Q: How can a nanobody grip a surface that mixes greasy side chains, charges and exposed backbone, when any polar group it buries needs a partner to replace water? The target is an ABM domain-containing protein from Bacteroidota.

Target: MIVRLTYISFTKENVDQAKKIYREEVVPVVKVQKGNLDCRLLEPMDNSDEYISMTTWETKADSDAYESSGKYKELVEKIKKDFAKKPVLKVYTTESILEHAH

Starting nanobody: QVQLVESGGALVQPGGSLRLSCAASGFTLSNYVMRWYRQAPGKEREWVAGINDDGSPTSYEDSVKGRFTISRDDARNTVYLQMNSLKPEDTAVYYCAARPVDSRSLFSRIKYWGQGTQVTVSS

Modelled complex:
């Protein structure tokens, strides 16, 4: 499983608008992409911390296609005006996990 | 009883058209992203198309883009795949699948699979 984390600092006056755009325009698009498992915005518990857009994907190929198709950049552009600084993307894999429902 | 049932698979000539249906029973589609997959003989199952729970947006695998259209009718609890300009390489068993939209899990997987319907494109 691949986890993409986009670290985002919003301007204080625009954070509510940015959350609305994320919920209404970003989440629906990401959830229909091939291999997408989840899309959510992590809200910091401490106002000094950043927001994180978290997307999870079945395979590396699915995560790579999301970026190489230009879809990731397109969605970042929808909220770019509300950024206080340039966002940072970090991509992770998870260790293999056995199904625990046995 | 919860199930997804595909129908409308047939033998068609190249260039032909076909409409597949996927009817849900025992649950409502209104909280699900719906997807179509297909599996050709000797190949792995591949994703074909997806549609959000409110009908928009949609997404398509590159080889079917412009030829296939996914749609949904929540009043009939049914998802459709309109297939135009069919090619021999579209020959496969077609499956619909339901993925929950609102999940408390960080890993929202396909919850329900259909049994499949056969599409054969041959001259």
């Amino acid at each position: 499983m691949i986890v993409r984390l986009t670290y985002i600092s919003f301007t204080k006056e625009n954070v509510d608008q940015a959350k609305k755009i994320y919920r209404e325009e970003v989440v629906p698009v990401v959830k229909v992409q091939k291999g997408n498992l989840d899309c959510r915005l992590l809200e910091p518990m401490d106002n000094s911390d950043e927001y994180i857009s978290m997307t999870t994907w079945e395979t590396k190929a699915d995560s790579d296609a999301y970026e190489s198709s230009g879809k990731y950049k397109e969605l970042v552009e929808k909220i770019k005006k509300d950024f206080a600084k340039k966002p940072v993307l970090k991509v992770y894999t998870t260790e293999s996990i056995l199904e625990h429902a046995h | 009883q919860v199930q997804l049932v595909e129908s409308g698979g047939a033998l068609v000539q190249p260039g032909g058209s076909l409409r597949l249906s996927c009817a849900a029973s025992g649950f409502t589609l209104s909280n699900y992203v719906m997807r179509w997959y297909r599996q050709a003989p000797g190949k792995e199952r591949e994703w074909v198309a997806g549609i959000n729970d409110d009908g928009s947006p949609t997404s398509y695998e590159d080889s079917v883009k412009g030829r296939f259209t996914i749609s949904r009718d929540d009043a009939r609890n049914t998802v459709y795949l309109q297939m135009n300009s069919l090619k021999p390489e579209d020959t496969a068993v077609y499956y619909c699948a339901a993925r929950p939209v609102d999940s408390r899990s960080l890993f929202s997987r396909i919850k329900y699979w259909g049994q499949g319907t056969q599409v054969t494109v041959s001259s």

A: It has to match both shape and polarity. Every structure and binding effect discussed here is computed rather than measured. Numbering runs sequentially along each chain, not by an antibody scheme, and the parent sequence means the best design so far.

Q: Is the interaction likely to be reinforced by N52A, in the binder's CDR2?

A: The starting design has no reliable placement, so N52 has no assignable partners. The interaction is likely left as is. The alanine variant is equally hard to place, and the edit is not kept.

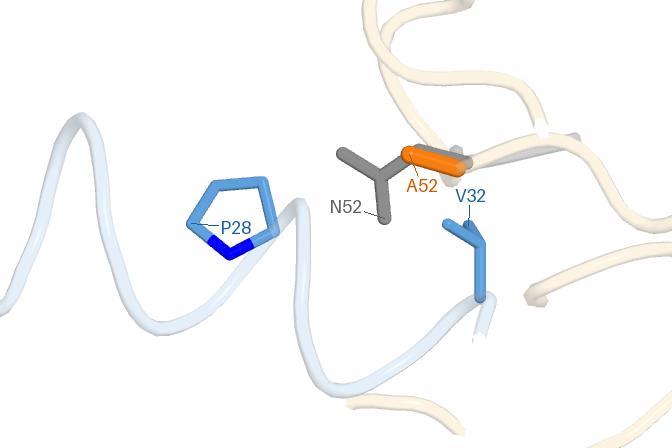
N52A near target P28 and V32, with the old side chain gray, the new one orange and target residues blue. These views use one predicted model apiece and draw its polar contacts as dashes; the text counts only contacts that most of the models share.

Q: Suppose someone swaps in T58D, also in CDR2. Is that an upgrade?

A: T58's contacts are likewise unknown. The prediction is a downgrade, with no dependable structure to explain it.

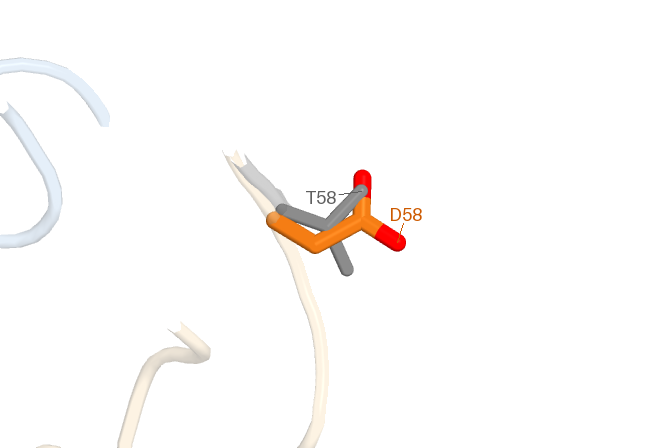
T58D, with no target residue close enough to draw.

Q: Is P57A+L106P, spanning CDR2 and CDR3, worse at binding than the parent sequence?

A: Neither old residue has established contacts. The variant is predicted to be better and becomes the parent sequence. A definite interface emerges: A57 rests against the target's helical P28, V29 and V32, while P106 lies against target D38 and hydrogen-bonds through its backbone to target T56. Alanine may fit the helix and proline may stiffen CDR3, but their contributions cannot be separated.

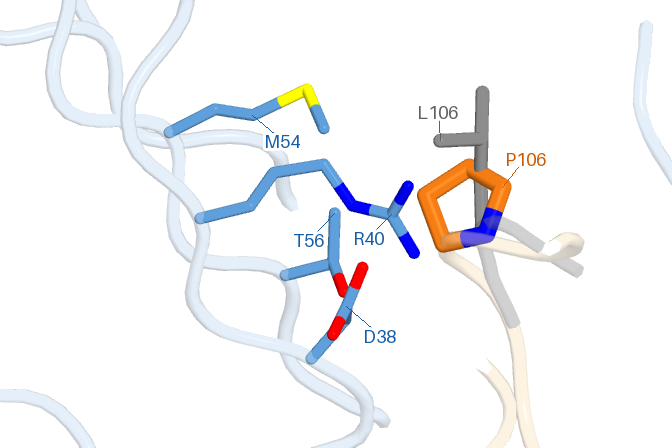
L106P with target D38, R40, M54 and T56.

Q: How does G50I+N52I in CDR2 affect affinity?

A: G50 grazes target V32, and N52 grazes target P28 and V32. Predicted affinity falls sharply, and the binder no longer docks convincingly. Two branched side chains may crowd the helix.

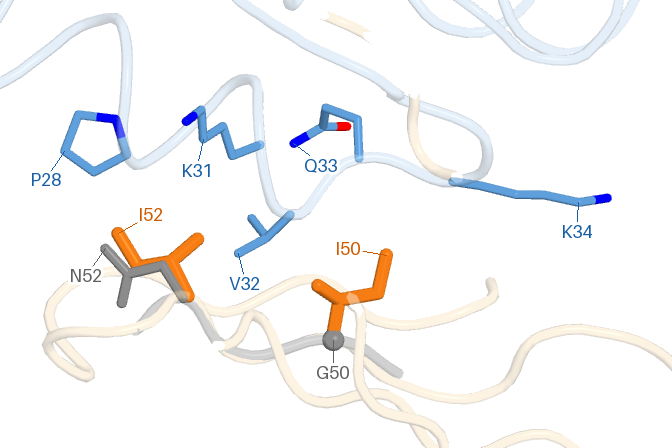
G50I+N52I overlaid on the parent pose, near target P28, K31 and V32.

Q: Is binding lost with S108D+K111A in CDR3?

A: S108 brushes target L37, while K111 has no lasting partner. Modelled binding declines. D108 still brushes L37, A111 stays unengaged, and binder A57 loses its packing against target V29. A carboxylate beside leucine may be unfavorable, though removing the lysine could also matter.

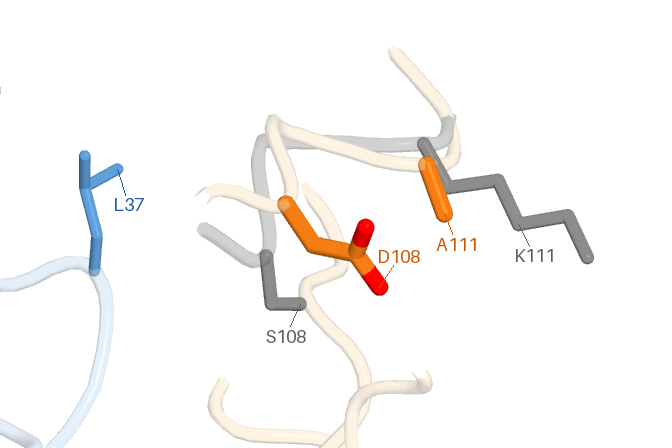
S108D+K111A with target L37.

Q: Is S59W+R109K likely to reinforce the interaction?

A: S59 in CDR2 sits against target V32, and R109 in CDR3 forms a salt bridge with target E58. The interaction is likely undermined severely, leaving no trustworthy pose. Tryptophan may be too large, and lysine keeps the charge but may lack arginine's reach.

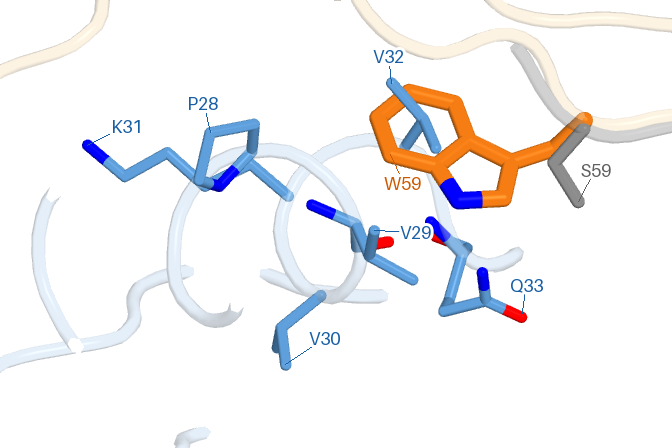
S59W overlaid on the parent pose, beside target residues P28 through Q33.

Q: Would swapping R99W+P106D into CDR3 be an upgrade?

A: R99 hydrogen-bonds to the backbone of target K31, N36 and L37, and P106 engages target D38 and T56. This is a predicted downgrade. W99 leans on L37 without those bonds, and D106 holds no steady contact. Binder V33 gains packing with target K31, but A57 loses target P28, and binder F107 loses target M1 and T56. Giving up both sets of hydrogen bonds may shift the interface.

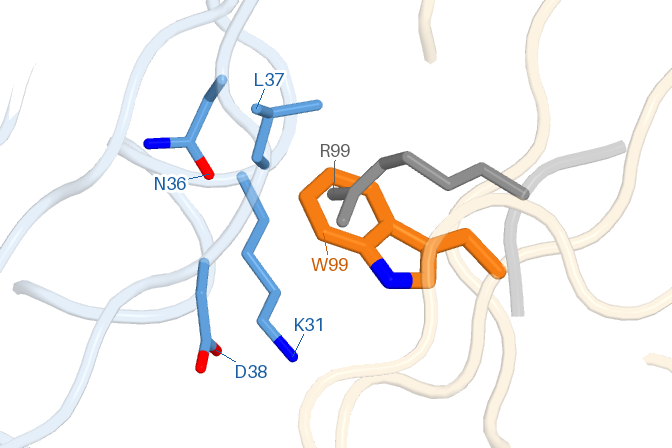
R99W with target K31, N36, L37 and D38.

Q: Does T58L+V101D bind worse than the parent sequence?

A: T58 skims target V32, and V101 in CDR3 skims target K31. Predicted binding is about equivalent, so the parent sequence stays. L58 remains peripheral, while D101 forms a salt bridge with K31. Binder S108 and R109 gain contacts with target L37, but P106 loses its packing on target D38. These changes may offset one another.

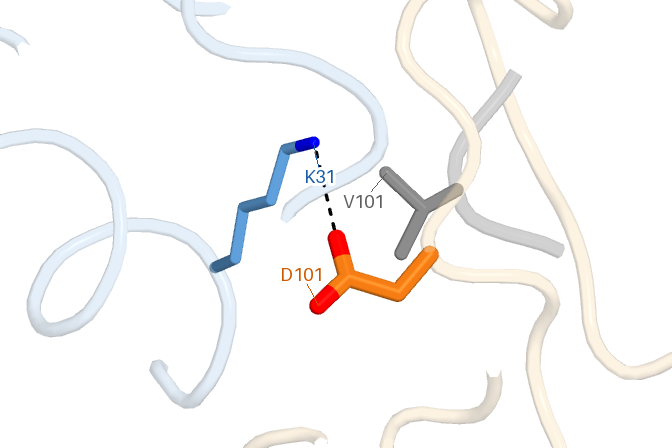
V101D with target K31.

Q: What does G50I+S108K do to affinity?

A: G50 lightly contacts target V32, as S108 does target L37. Computed affinity drops steeply, and no clear binding mode remains. Crowding at position 50 is again plausible, although the lysine may contribute.

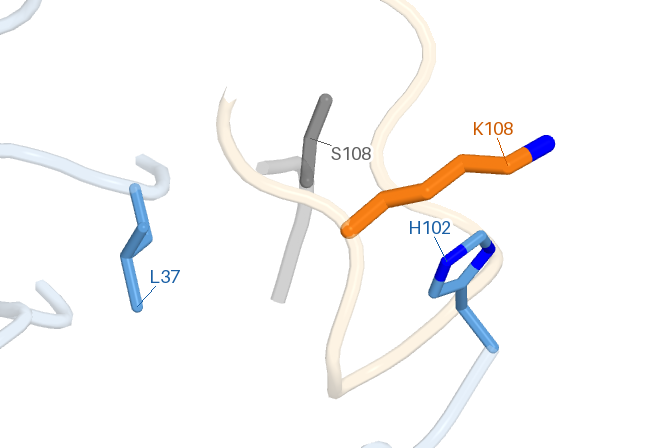
S108K overlaid on the parent pose, near target L37 and H102.

Q: Is binding lost with G50L+N52V?

A: Both old residues just reach target V32, and N52 also reaches target P28. Binding is predicted to decline greatly, with no settled placement. Bulk beside the helix may be the trouble, though this step cannot say which edit matters more.

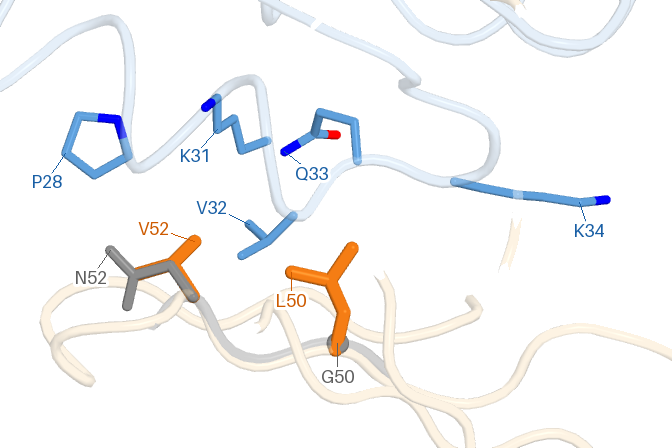
G50L+N52V overlaid on the parent pose, near target P28, K31 and V32.

Q: Is the interaction likely to be strengthened by V101A+I110F in CDR3?

A: V101 grazes target K31, and I110 has no regular target partner. The interaction is likely much weakened, and the pose becomes uncertain. Those sparse contacts don't explain it, so an altered loop shape is only a guess.

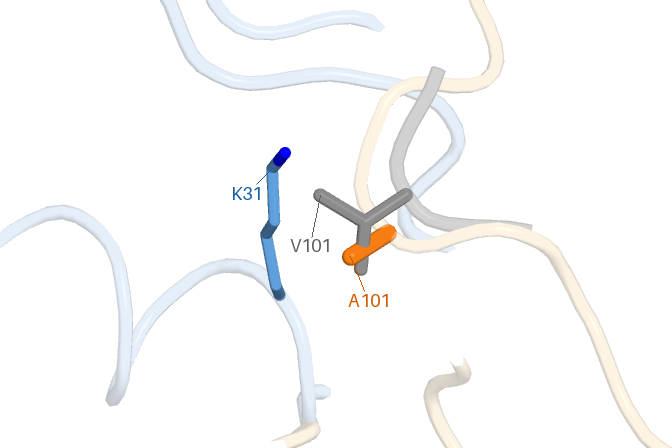
V101A with target K31.

Q: Suppose CDR3 takes S105N+S108D. Is that an upgrade?

A: S105 brushes target D38 and R40, and S108 brushes target L37. A downgrade is expected, and the new contacts cannot be assigned. S108D recurs from an earlier unfavorable pair, which casts suspicion on it without isolating it.

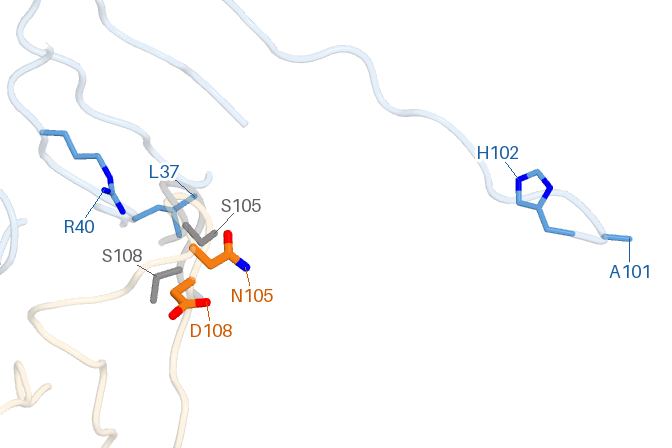
S105N+S108D with target L37, R40, A101 and H102.

Q: Is R99S+S103G a worse binder than the parent sequence?

A: R99 bonds to the target backbone, while S103, also in CDR3, just meets target R40. The variant is predicted to be worse. G103 gains a backbone hydrogen bond to R40, but S99 holds nothing steadily, probably because serine is too short to span the gap.

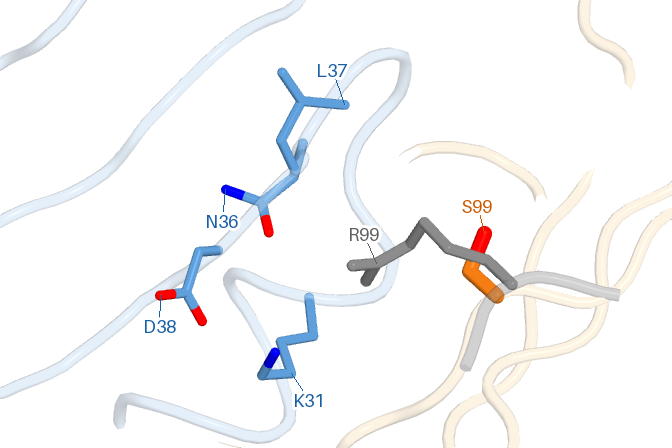
R99S with target K31, N36, L37 and D38.

Q: How does affinity respond to S59Y+V101G?

A: S59 rests on target V32, and V101 skims target K31. Predicted affinity decreases greatly, with no reliable docking. As with tryptophan, an aromatic ring at 59 may not fit, while glycine could loosen CDR3.

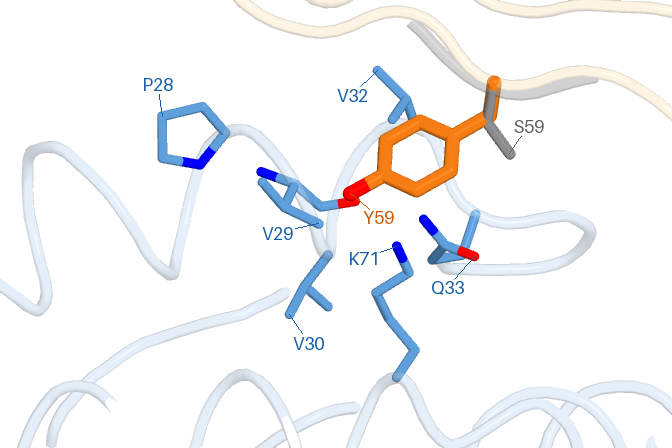
S59Y overlaid on the parent pose, near target P28, V29, V32 and K71.

Q: Is binding lost with R104L+S105G in CDR3?

A: R104 has no persistent contact, and S105 lightly meets target D38 and R40. Modelled binding declines heavily, and the binder's position becomes unclear. The contacts offer little explanation, though lost charge or added flexibility might.

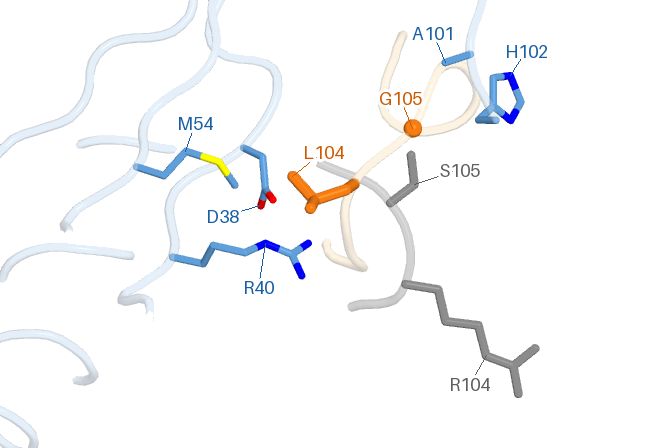
R104L+S105G overlaid on the parent pose, near target D38, R40 and M54.

Q: Is R99K likely to reinforce the interaction?

A: R99 donates hydrogen bonds to the backbone of target K31, N36 and L37. The interaction is likely reinforced greatly, and this becomes the parent sequence. K99 keeps only the bond to L37 but also packs against that residue. Its slimmer tip may fit better while retaining the reach and charge that serine lacks. More hydrogen-bond partners need not mean a better fit.

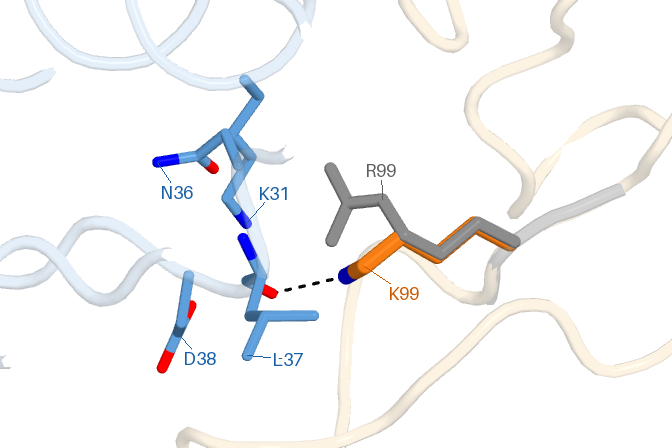
R99K with target K31, N36, L37 and D38.

Q: Would swapping in N52A+D102Y be an upgrade?

A: N52 grazes target P28 and V32, while D102 in CDR3 has no stable partner. It is a predicted upgrade, and both edits join the parent sequence. A52 nestles against P28, and Y102 stays unengaged. The backbones of binder R104 and S105 gain hydrogen bonds to target R40, though A57 loses its packing on V32. Closer helix packing or a rearranged CDR3 may be responsible. N52A alone makes no evident difference in the starting design, so any benefit from it seems to depend on context.

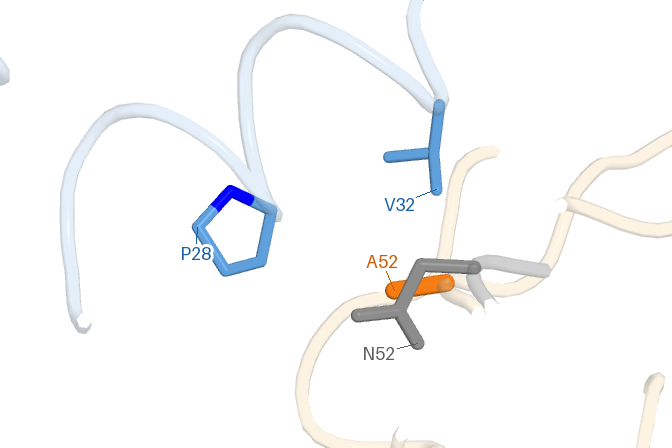
N52A with target P28 and V32.

Q: Is V101Q+R109Y worse at binding than this parent sequence?

A: V101 now hydrogen-bonds through its backbone to target K31, and R109 pairs with target E58. The variant is predicted to be far worse. Q101 keeps that bond and adds packing, while Y109 trades the salt bridge for contact with target L37. Binder S108 gains a backbone bond to L37, but R104, P106 and F107 lose contacts with target R40, D38 and V3, respectively. Losing arginine's particular pairing with E58 may unseat CDR3, which would also fit the R109K step.

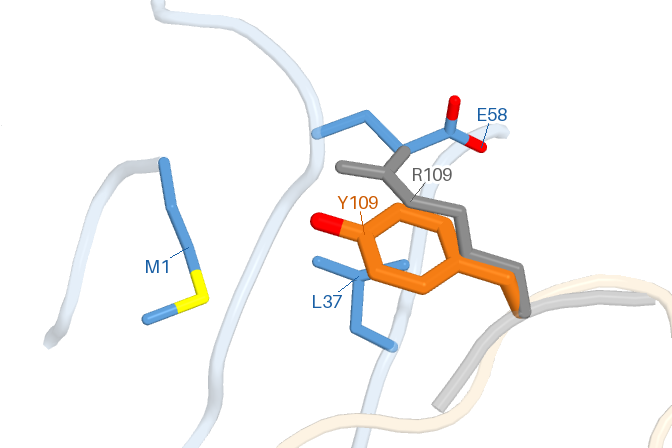
R109Y with target M1, L37 and E58.

Q: Which design comes out best overall?

A: The one carrying N52A+P57A+R99K+D102Y+L106P. It is predicted to bind far better than the start, with a confidently modelled interface.

Final nanobody: QVQLVESGGALVQPGGSLRLSCAASGFTLSNYVMRWYRQAPGKEREWVAGIADDGSATSYEDSVKGRFTISRDDARNTVYLQMNSLKPEDTAVYYCAAKPVYSRSPFSRIKYWGQGTQVTVSS

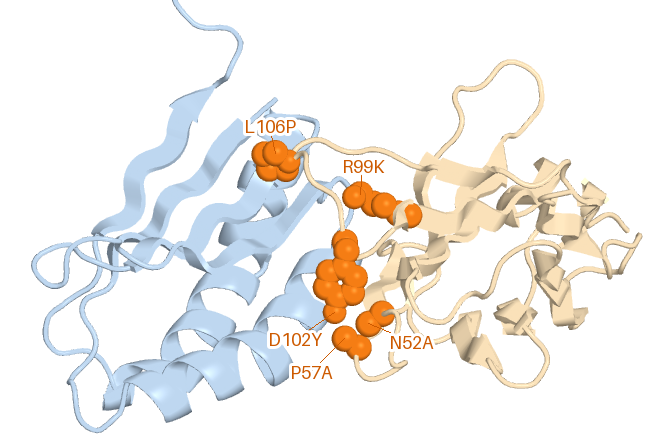
The final complex, with the target pale blue, the binder pale orange and side chains that differ from the start as orange spheres.

Q: What does this target want from a binder?

A: The predictions favor small CDR2 side chains, A52, A57 and S59, against the target's helical P28, V29 and V32. Nearby, CDR1's V33 and R35 meet target K31 and the N36 backbone, and framework W47 rests on target K34.

In CDR3 they favor lysine at 99 against target L37, the only improvement traced to a single edit. P106 covers target D38 and M54, aromatic F107 lies among target M1, V3, L37, T56 and T94, and R109 pairs with target E58. The loop's backbone also contributes, bonding to target K31 from position 101 and to target R40 from positions 103 through 105.

With the caution that the evidence comes from paired edits, the predictions argue against bulk at binder positions 50, 52 and 59, charge at 108, and replacing P106 or R109. Even CDR3 residues with little target contact deserve care, since they may hold the loop in shape.